Mutating an antibody Fv against a phage integrase SAM-like domain protein

The target was a phage integrase SAM-like domain-containing protein from Flavobacteriaceae.

Target sequence: MASIQTVLMNKPNRRMFYPIAIRITKDRKSSYIFTGQYIDKLQWNDAKGQVRKSHPDALSINQLIYKKLSDVEPG

Starting Fv, numbered sequentially along each chain: VH: EVQLVQSGRGLVRPGGSLRLSCAASGFTFDDHIMSWVRQGPGMGLEWVSTINPDDGDAYYVDSVKGRFTISRDNSKDTLFLHMTSLRAEDTAVYYCAKIQVLSDNSILFDSWGQGTLVTVSS VL: DIVMTQSPSTLSASVGDRVTITCRASQSISDYLAWYQQKPGKAPKLLMYKASTLQTGVPSRFSGSGSGTEFTLTISSLQTDDFATYYCQKSKGAQLTFGPGTKVEIK

Computed backbone of the complex, before any changes:
Amino acid sequence: MASIQTVLMNKPNRRMFYPIAIRITKDRKSSYIFTGQYIDKLQWNDAKGQVRKSHPDALSINQLIYKKLSDVEPG
Amino acid sequence: EVQLVQSGRGLVRPGGSLRLSCAASGFTFDDHIMSWVRQGPGMGLEWVSTINPDDGDAYYVDSVKGRFTISRDNSKDTLFLHMTSLRAEDTAVYYCAKIQVLSDNSILFDSWGQGTLVTVSS
Amino acid sequence: DIVMTQSPSTLSASVGDRVTITCRASQSISDYLAWYQQKPGKAPKLLMYKASTLQTGVPSRFSGSGSGTEFTLTISSLQTDDFATYYCQKSKGAQLTFGPGTKVEIK
């Protein structure tokens, strides 16, 4: 059984922003699909797996994450 | 217009406690990170604490950890700072500040309250 | 934690002078640096962000430059309204650290 979770990766880019990825875990092994989005840790809601509403682009980034999640999960 | 109206001055003895308040208007309080910044007599600005709007997750400068608690009441558009175990070095003007986050992830203090003087002395 | 420093701590100048203030970070902060102006008895005011972008309403005599660990604020021709204390601020991350300030005084 695979589990799917949106996570903030712990290795930042040169500007010290963290990549948003979808982690797929099966048989205690993880693989990652990167969303191409980078965010400050302050703006990440880890419990909800989404960008906080205090960010001006929260709606658009969260919609992108949701689209990526739907592409990984069969209907 | 954005307004941040703070509680009046406080005088307290060392070891005492005080709660500061900041009433916000002119913006959607629930969508914004809020912060406290202090300035000791003749001193520079020191960031004290920041609180997220959605889950109340908060951050503090090391010198106040375990003594100060930032909180917010989103139903009343009000920010608080609960200060305990106060020391002489906590004497400062305390500013309530609104954070603006930009698309490039800049975190800026774009609006400030009038300041509240807190004096900690025997 | 990233330490912010400023130089000079105090600067005496006359109206019309070109004034330059330096801010340094102990580690690279890229261009995530903001500048604030504070007059006596008043709250600070945001002047510029991203090292060089002026806030709305700030006169064009103010300019900024720098990236990484070293930043400058320049006032090209000092006016009476510009006598104040200037603070830099690391404008990313949870620790929103200020520099110690540079006071610009009338000579």

All structures were predicted, and every binding outcome was computed from them rather than measured.

The first variant carried VH Asn52Gln, in CDR-H2, where the asparagine rested against target Arg52. For this mutation, predicted binding was higher than at the start, and the variant became the reference. Glutamine kept that contact and hydrogen-bonded to the backbone of target Leu42, probably because its extra methylene gave the amide enough reach.

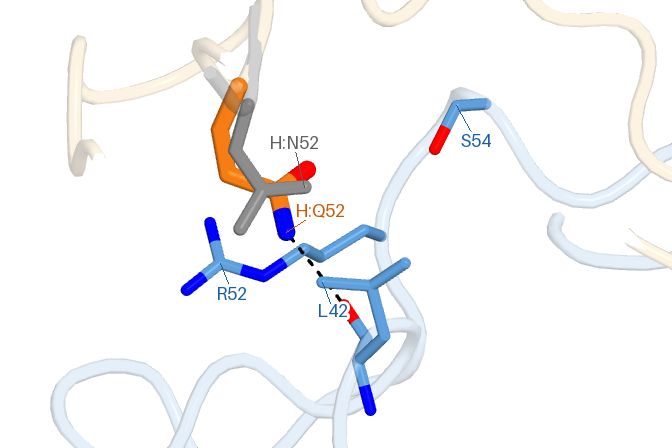
VH Asn52Gln, with the old side chain gray, the new one orange, and target Leu42, Arg52 and Ser54 blue. Dashes in these pictures mark polar contacts in a single prediction; the text goes by what most predictions agree on, which may be fewer bonds.

VH Asp55Phe + Asp57Trp replaced two CDR-H2 aspartates, both salt-bridged to target Arg52. The pair seemed to diminish predicted affinity greatly and was dropped. Tryptophan lay against the arginine, while phenylalanine found no stable partner. Aromatic contact apparently could not make up for the lost charge pairing.

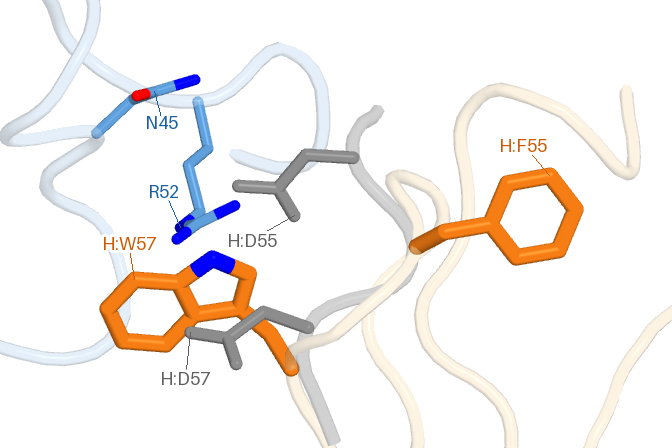
VH Asp55Phe + Asp57Trp with target Asn45 and Arg52.

VH Asp54Trp + Val101Leu changed an aspartate that contacted target Asn45, Arg52 and Lys53, and a CDR-H3 valine that touched target Gln43, His55 and Pro56. The binder bearing both was expected to stick far worse than the reference. It could not be placed reliably on the target, so neither mutation could be singled out.

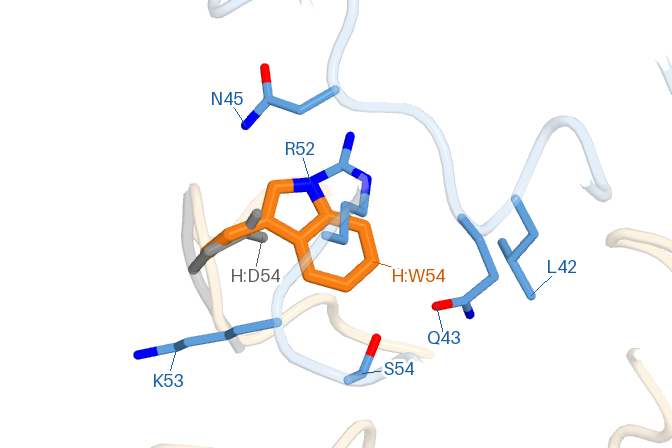
VH Asp54Trp laid onto the earlier design's pose, with target Asn45, Arg52 and Lys53.

VH Asp104Tyr altered a CDR-H3 residue that only grazed target Phe17. Due to this mutation, the modelled interaction was undermined. Tyrosine engaged the phenylalanine no better, and CDR-H2 lost contacts with target Lys53 and Ser54. The local contacts did not explain the decline.

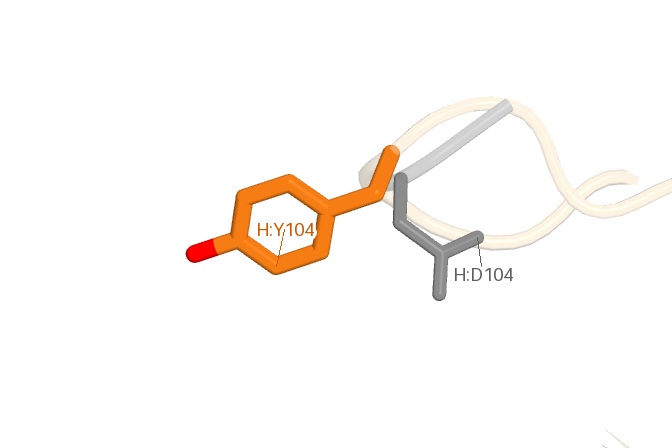
VH Asp104Tyr, with no target residue near enough to draw.

VH Ser103His + VL Ala94Leu replaced a CDR-H3 serine hydrogen-bonded to target Asp57 and a CDR-L3 alanine that scarcely reached target Leu42. Against the reference, the pair was predicted to give a better binder, and both were carried forward. Histidine kept the hydrogen bond and pressed against target Pro56 and Asp57, while leucine covered target Lys41 and Leu42. Fuller packing probably helped, though each mutation's share was unknown.

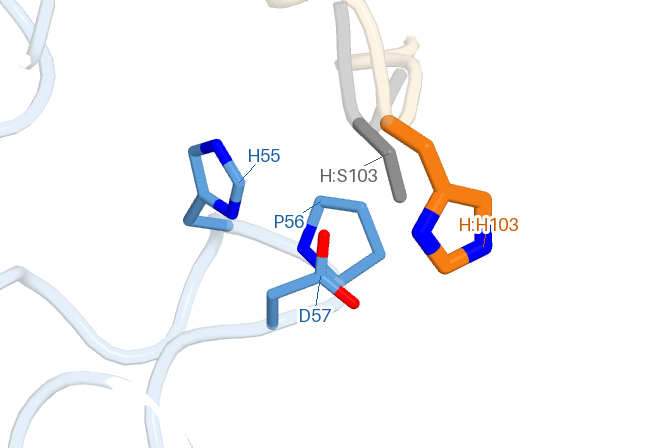
VH Ser103His with target His55, Pro56 and Asp57.

VH His103Asn exchanged that new histidine, seated on target Pro56 and Asp57. For this variant, computed binding was lower, so histidine stayed. Asparagine merely brushed the patch and lost the hydrogen bond, suggesting that polarity was not enough without a suitable shape.

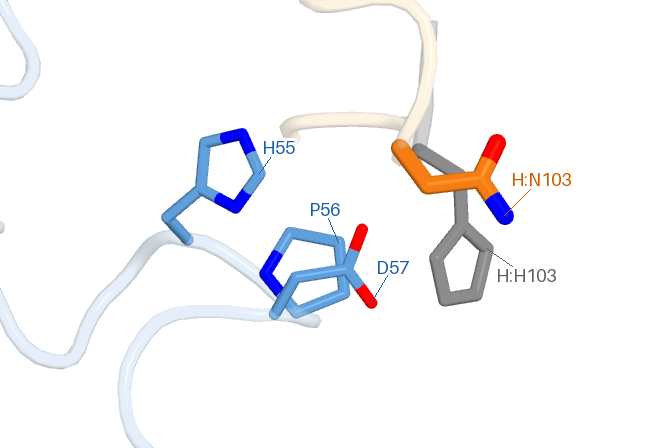
VH His103Asn with target His55, Pro56 and Asp57.

VL Ser30Arg changed a CDR-L1 serine lying against target Arg15. It seemed to diminish modelled affinity. The new arginine kept that contact but sat near target Arg14, and VL Lys92 lost its hydrogen bond to the target Arg15 backbone. Repulsion between positive charges was the likely cause.

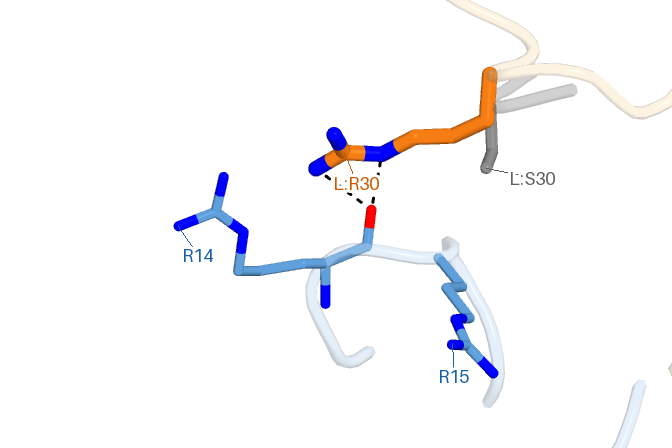
VL Ser30Arg with target Arg14 and Arg15.

VL Tyr32Asn removed a CDR-L1 ring that leaned on target Phe17. The binder bearing it was predicted to stick far better and became the reference. Asparagine still touched the phenylalanine and hydrogen-bonded to both backbone and side chain of target Arg15. That arginine also gained a bond from the VH Asp104 backbone, while losing one from VL Lys92. The smaller amide probably let it settle between the two chains.

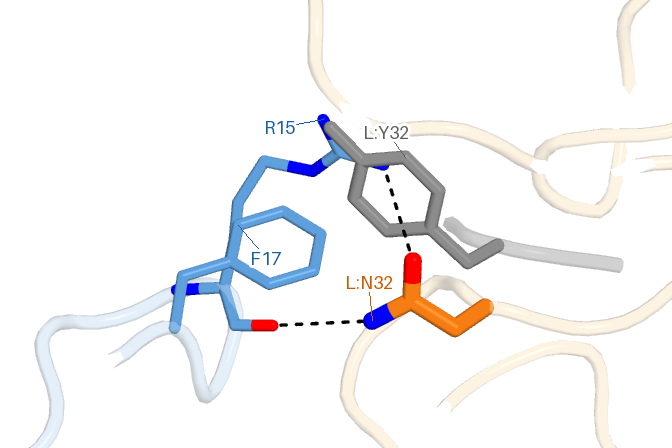
VL Tyr32Asn with target Arg15 and Phe17.

VH Asp57Ile replaced one of the aspartates paired with target Arg52. The computed interaction was essentially undisturbed, and the reference kept its aspartate. Isoleucine hardly met the arginine, so this salt bridge appeared dispensable while VH Asp54 and Asp55 remained.

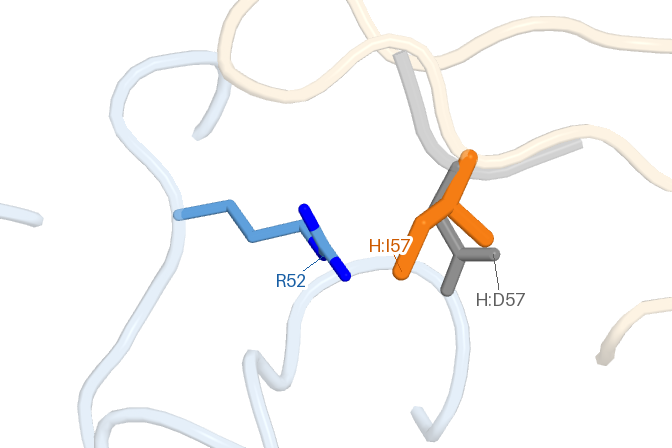
VH Asp57Ile with target Arg52.

VH Ile33Phe enlarged a CDR-H1 residue in contact with target Leu42 and Ser54. Against the reference, it was predicted to leave a much poorer binder. Phenylalanine also reached target Gln43 and Arg52, while VH Val101 lost touch with target Ser54. The added contacts did not explain the drop, although the ring may have crowded a site that isoleucine already filled.

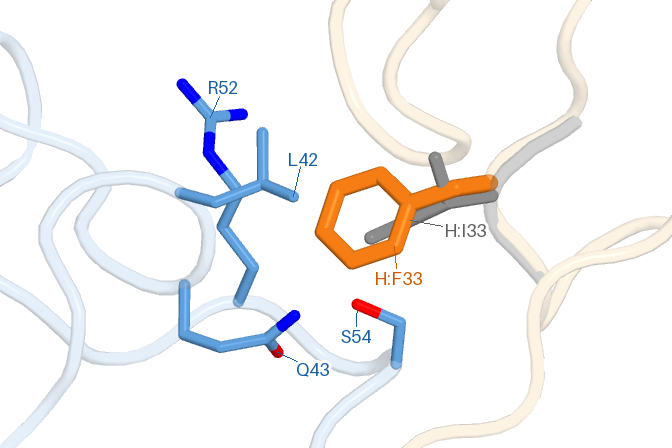
VH Ile33Phe with target Leu42, Gln43, Arg52 and Ser54.

VH Pro53Ile + Leu102Ser changed a proline resting on target Lys53 and a leucine skimming target His55 and Pro56. For this pair, predicted binding was lower. Isoleucine touched target Lys53 and Ser54, and serine stayed peripheral. The lysine gained a salt bridge with VH Asp31 but lost contacts with VH Asp30 and Asp54. Removing proline may have reshaped CDR-H2, but neither mutation was tested alone.

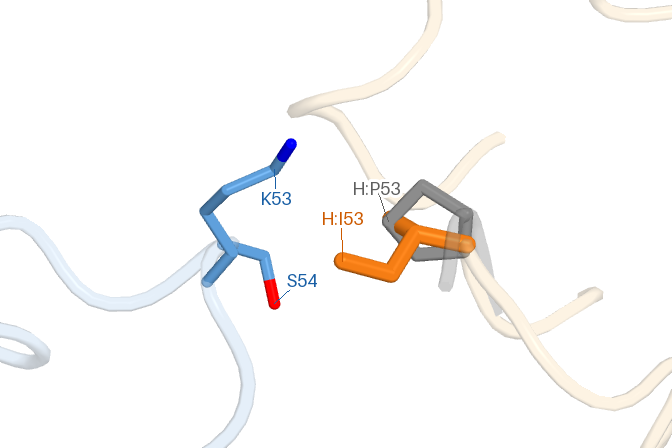
VH Pro53Ile with target Lys53 and Ser54.

VH Ile107Leu altered a CDR-H3 residue in faint contact with target Leu42. It seemed to reduce computed affinity. The new side chain sat more fully against that leucine, but VL Lys92 lost its hydrogen bond to the target Met16 backbone. This indirect loss may have outweighed the local gain.

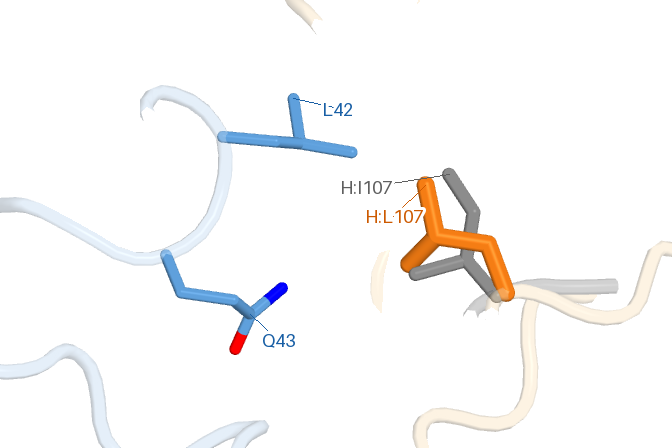
VH Ile107Leu with target Leu42 and Gln43.

VH Ser106Tyr replaced a CDR-H3 serine hydrogen-bonded to target Arg15. The binder bearing it was expected to stick about as well as the reference, which was retained. Tyrosine met target Phe17, and packing appeared elsewhere at target Met16 and Ser54, but the arginine lost polar links to VH Asp104, VL Asp31 and VL Asn32. Gains and losses apparently cancelled.

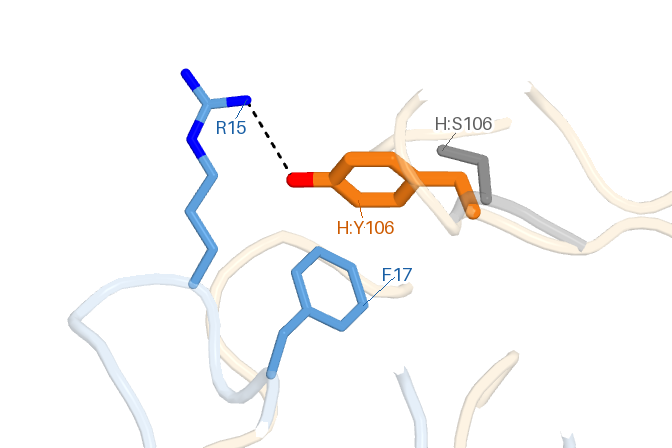
VH Ser106Tyr with target Arg15 and Phe17.

VL Asn32Asp put a charge where the amide held target Arg15 and touched target Phe17. Due to this change, the predicted interaction was weakened. Aspartate made only glancing contact with either, and the VH Asp104 backbone bond to the arginine disappeared. Unlike an amide, a carboxylate cannot donate a hydrogen bond, which may have mattered more than charge attraction.

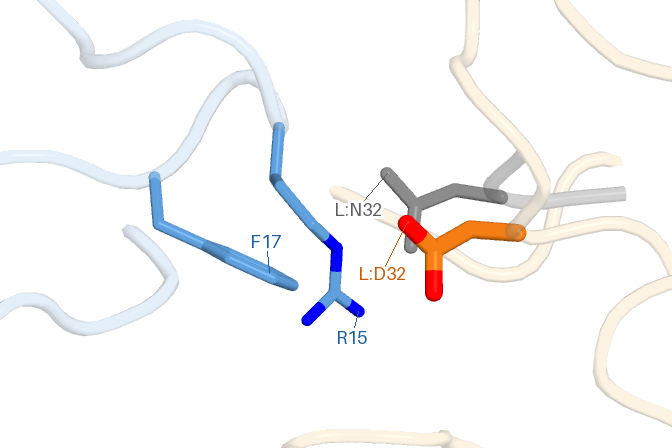
VL Asn32Asp with target Arg15 and Phe17.

VH Asp54Arg reversed the charge of a residue that salt-bridged to target Arg52 and touched target Lys53. Against the reference, it was predicted to make a far poorer binder. The Fv adopted a different pose, with the new arginine against target Tyr66 and paired with target Glu73. As with the tryptophan variant here, losing an acid beside a basic patch plausibly destabilized the original arrangement.

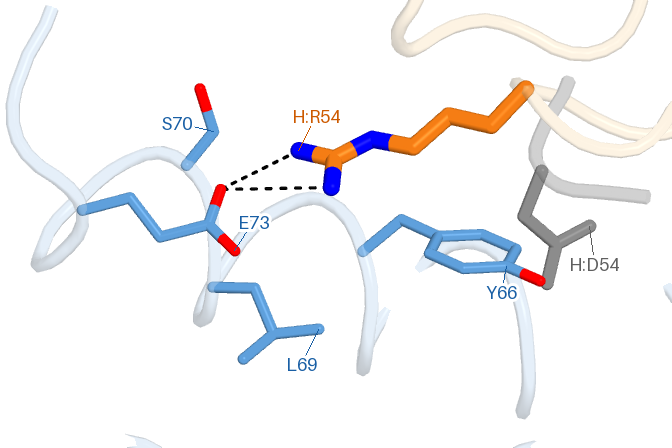
VH Asp54Arg, with the old binder laid onto the new pose, near target Tyr66, Leu69, Ser70 and Glu73.

The best design overall combined VH Asn52Gln + VH Ser103His + VL Tyr32Asn + VL Ala94Leu and was predicted to bind far better than the starting Fv.

Final sequence: VH: EVQLVQSGRGLVRPGGSLRLSCAASGFTFDDHIMSWVRQGPGMGLEWVSTIQPDDGDAYYVDSVKGRFTISRDNSKDTLFLHMTSLRAEDTAVYYCAKIQVLHDNSILFDSWGQGTLVTVSS VL: DIVMTQSPSTLSASVGDRVTITCRASQSISDNLAWYQQKPGKAPKLLMYKASTLQTGVPSRFSGSGSGTEFTLTISSLQTDDFATYYCQKSKGLQLTFGPGTKVEIK

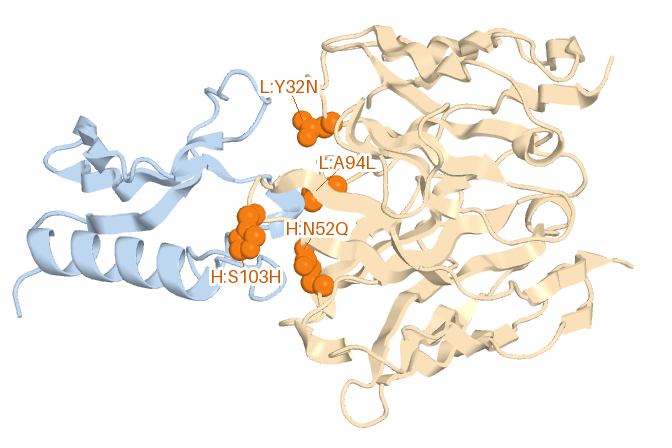
The final complex, with the target pale blue, the binder pale orange and side chains that differ from the start as orange spheres.

Around target Arg52 and Lys53, the predictions favored an acidic CDR-H2, especially VH Asp54 and probably VH Asp55, with VH Gln52 reaching the target Leu42 backbone. Around target Arg15, they favored compact polar residues, above all the neutral amide of VL Asn32, alongside VL Ser30 and Asp31. Target Leu42 was covered by aliphatic VH Ile33 and VL Leu94 together with VH Tyr59, while VH Val101 and His103 lined the stretch from target Ser54 to Asp57. VH positions 57 and 106 each tolerated a substitution.

The predictions disfavored positive charge facing either basic patch, an aromatic ring at VH 33 or 104, paired aromatics at VH 55 and 57, and asparagine at VH 103. Even near matches in shape, such as aspartate at VL 32 or leucine at VH 107, lowered predicted binding.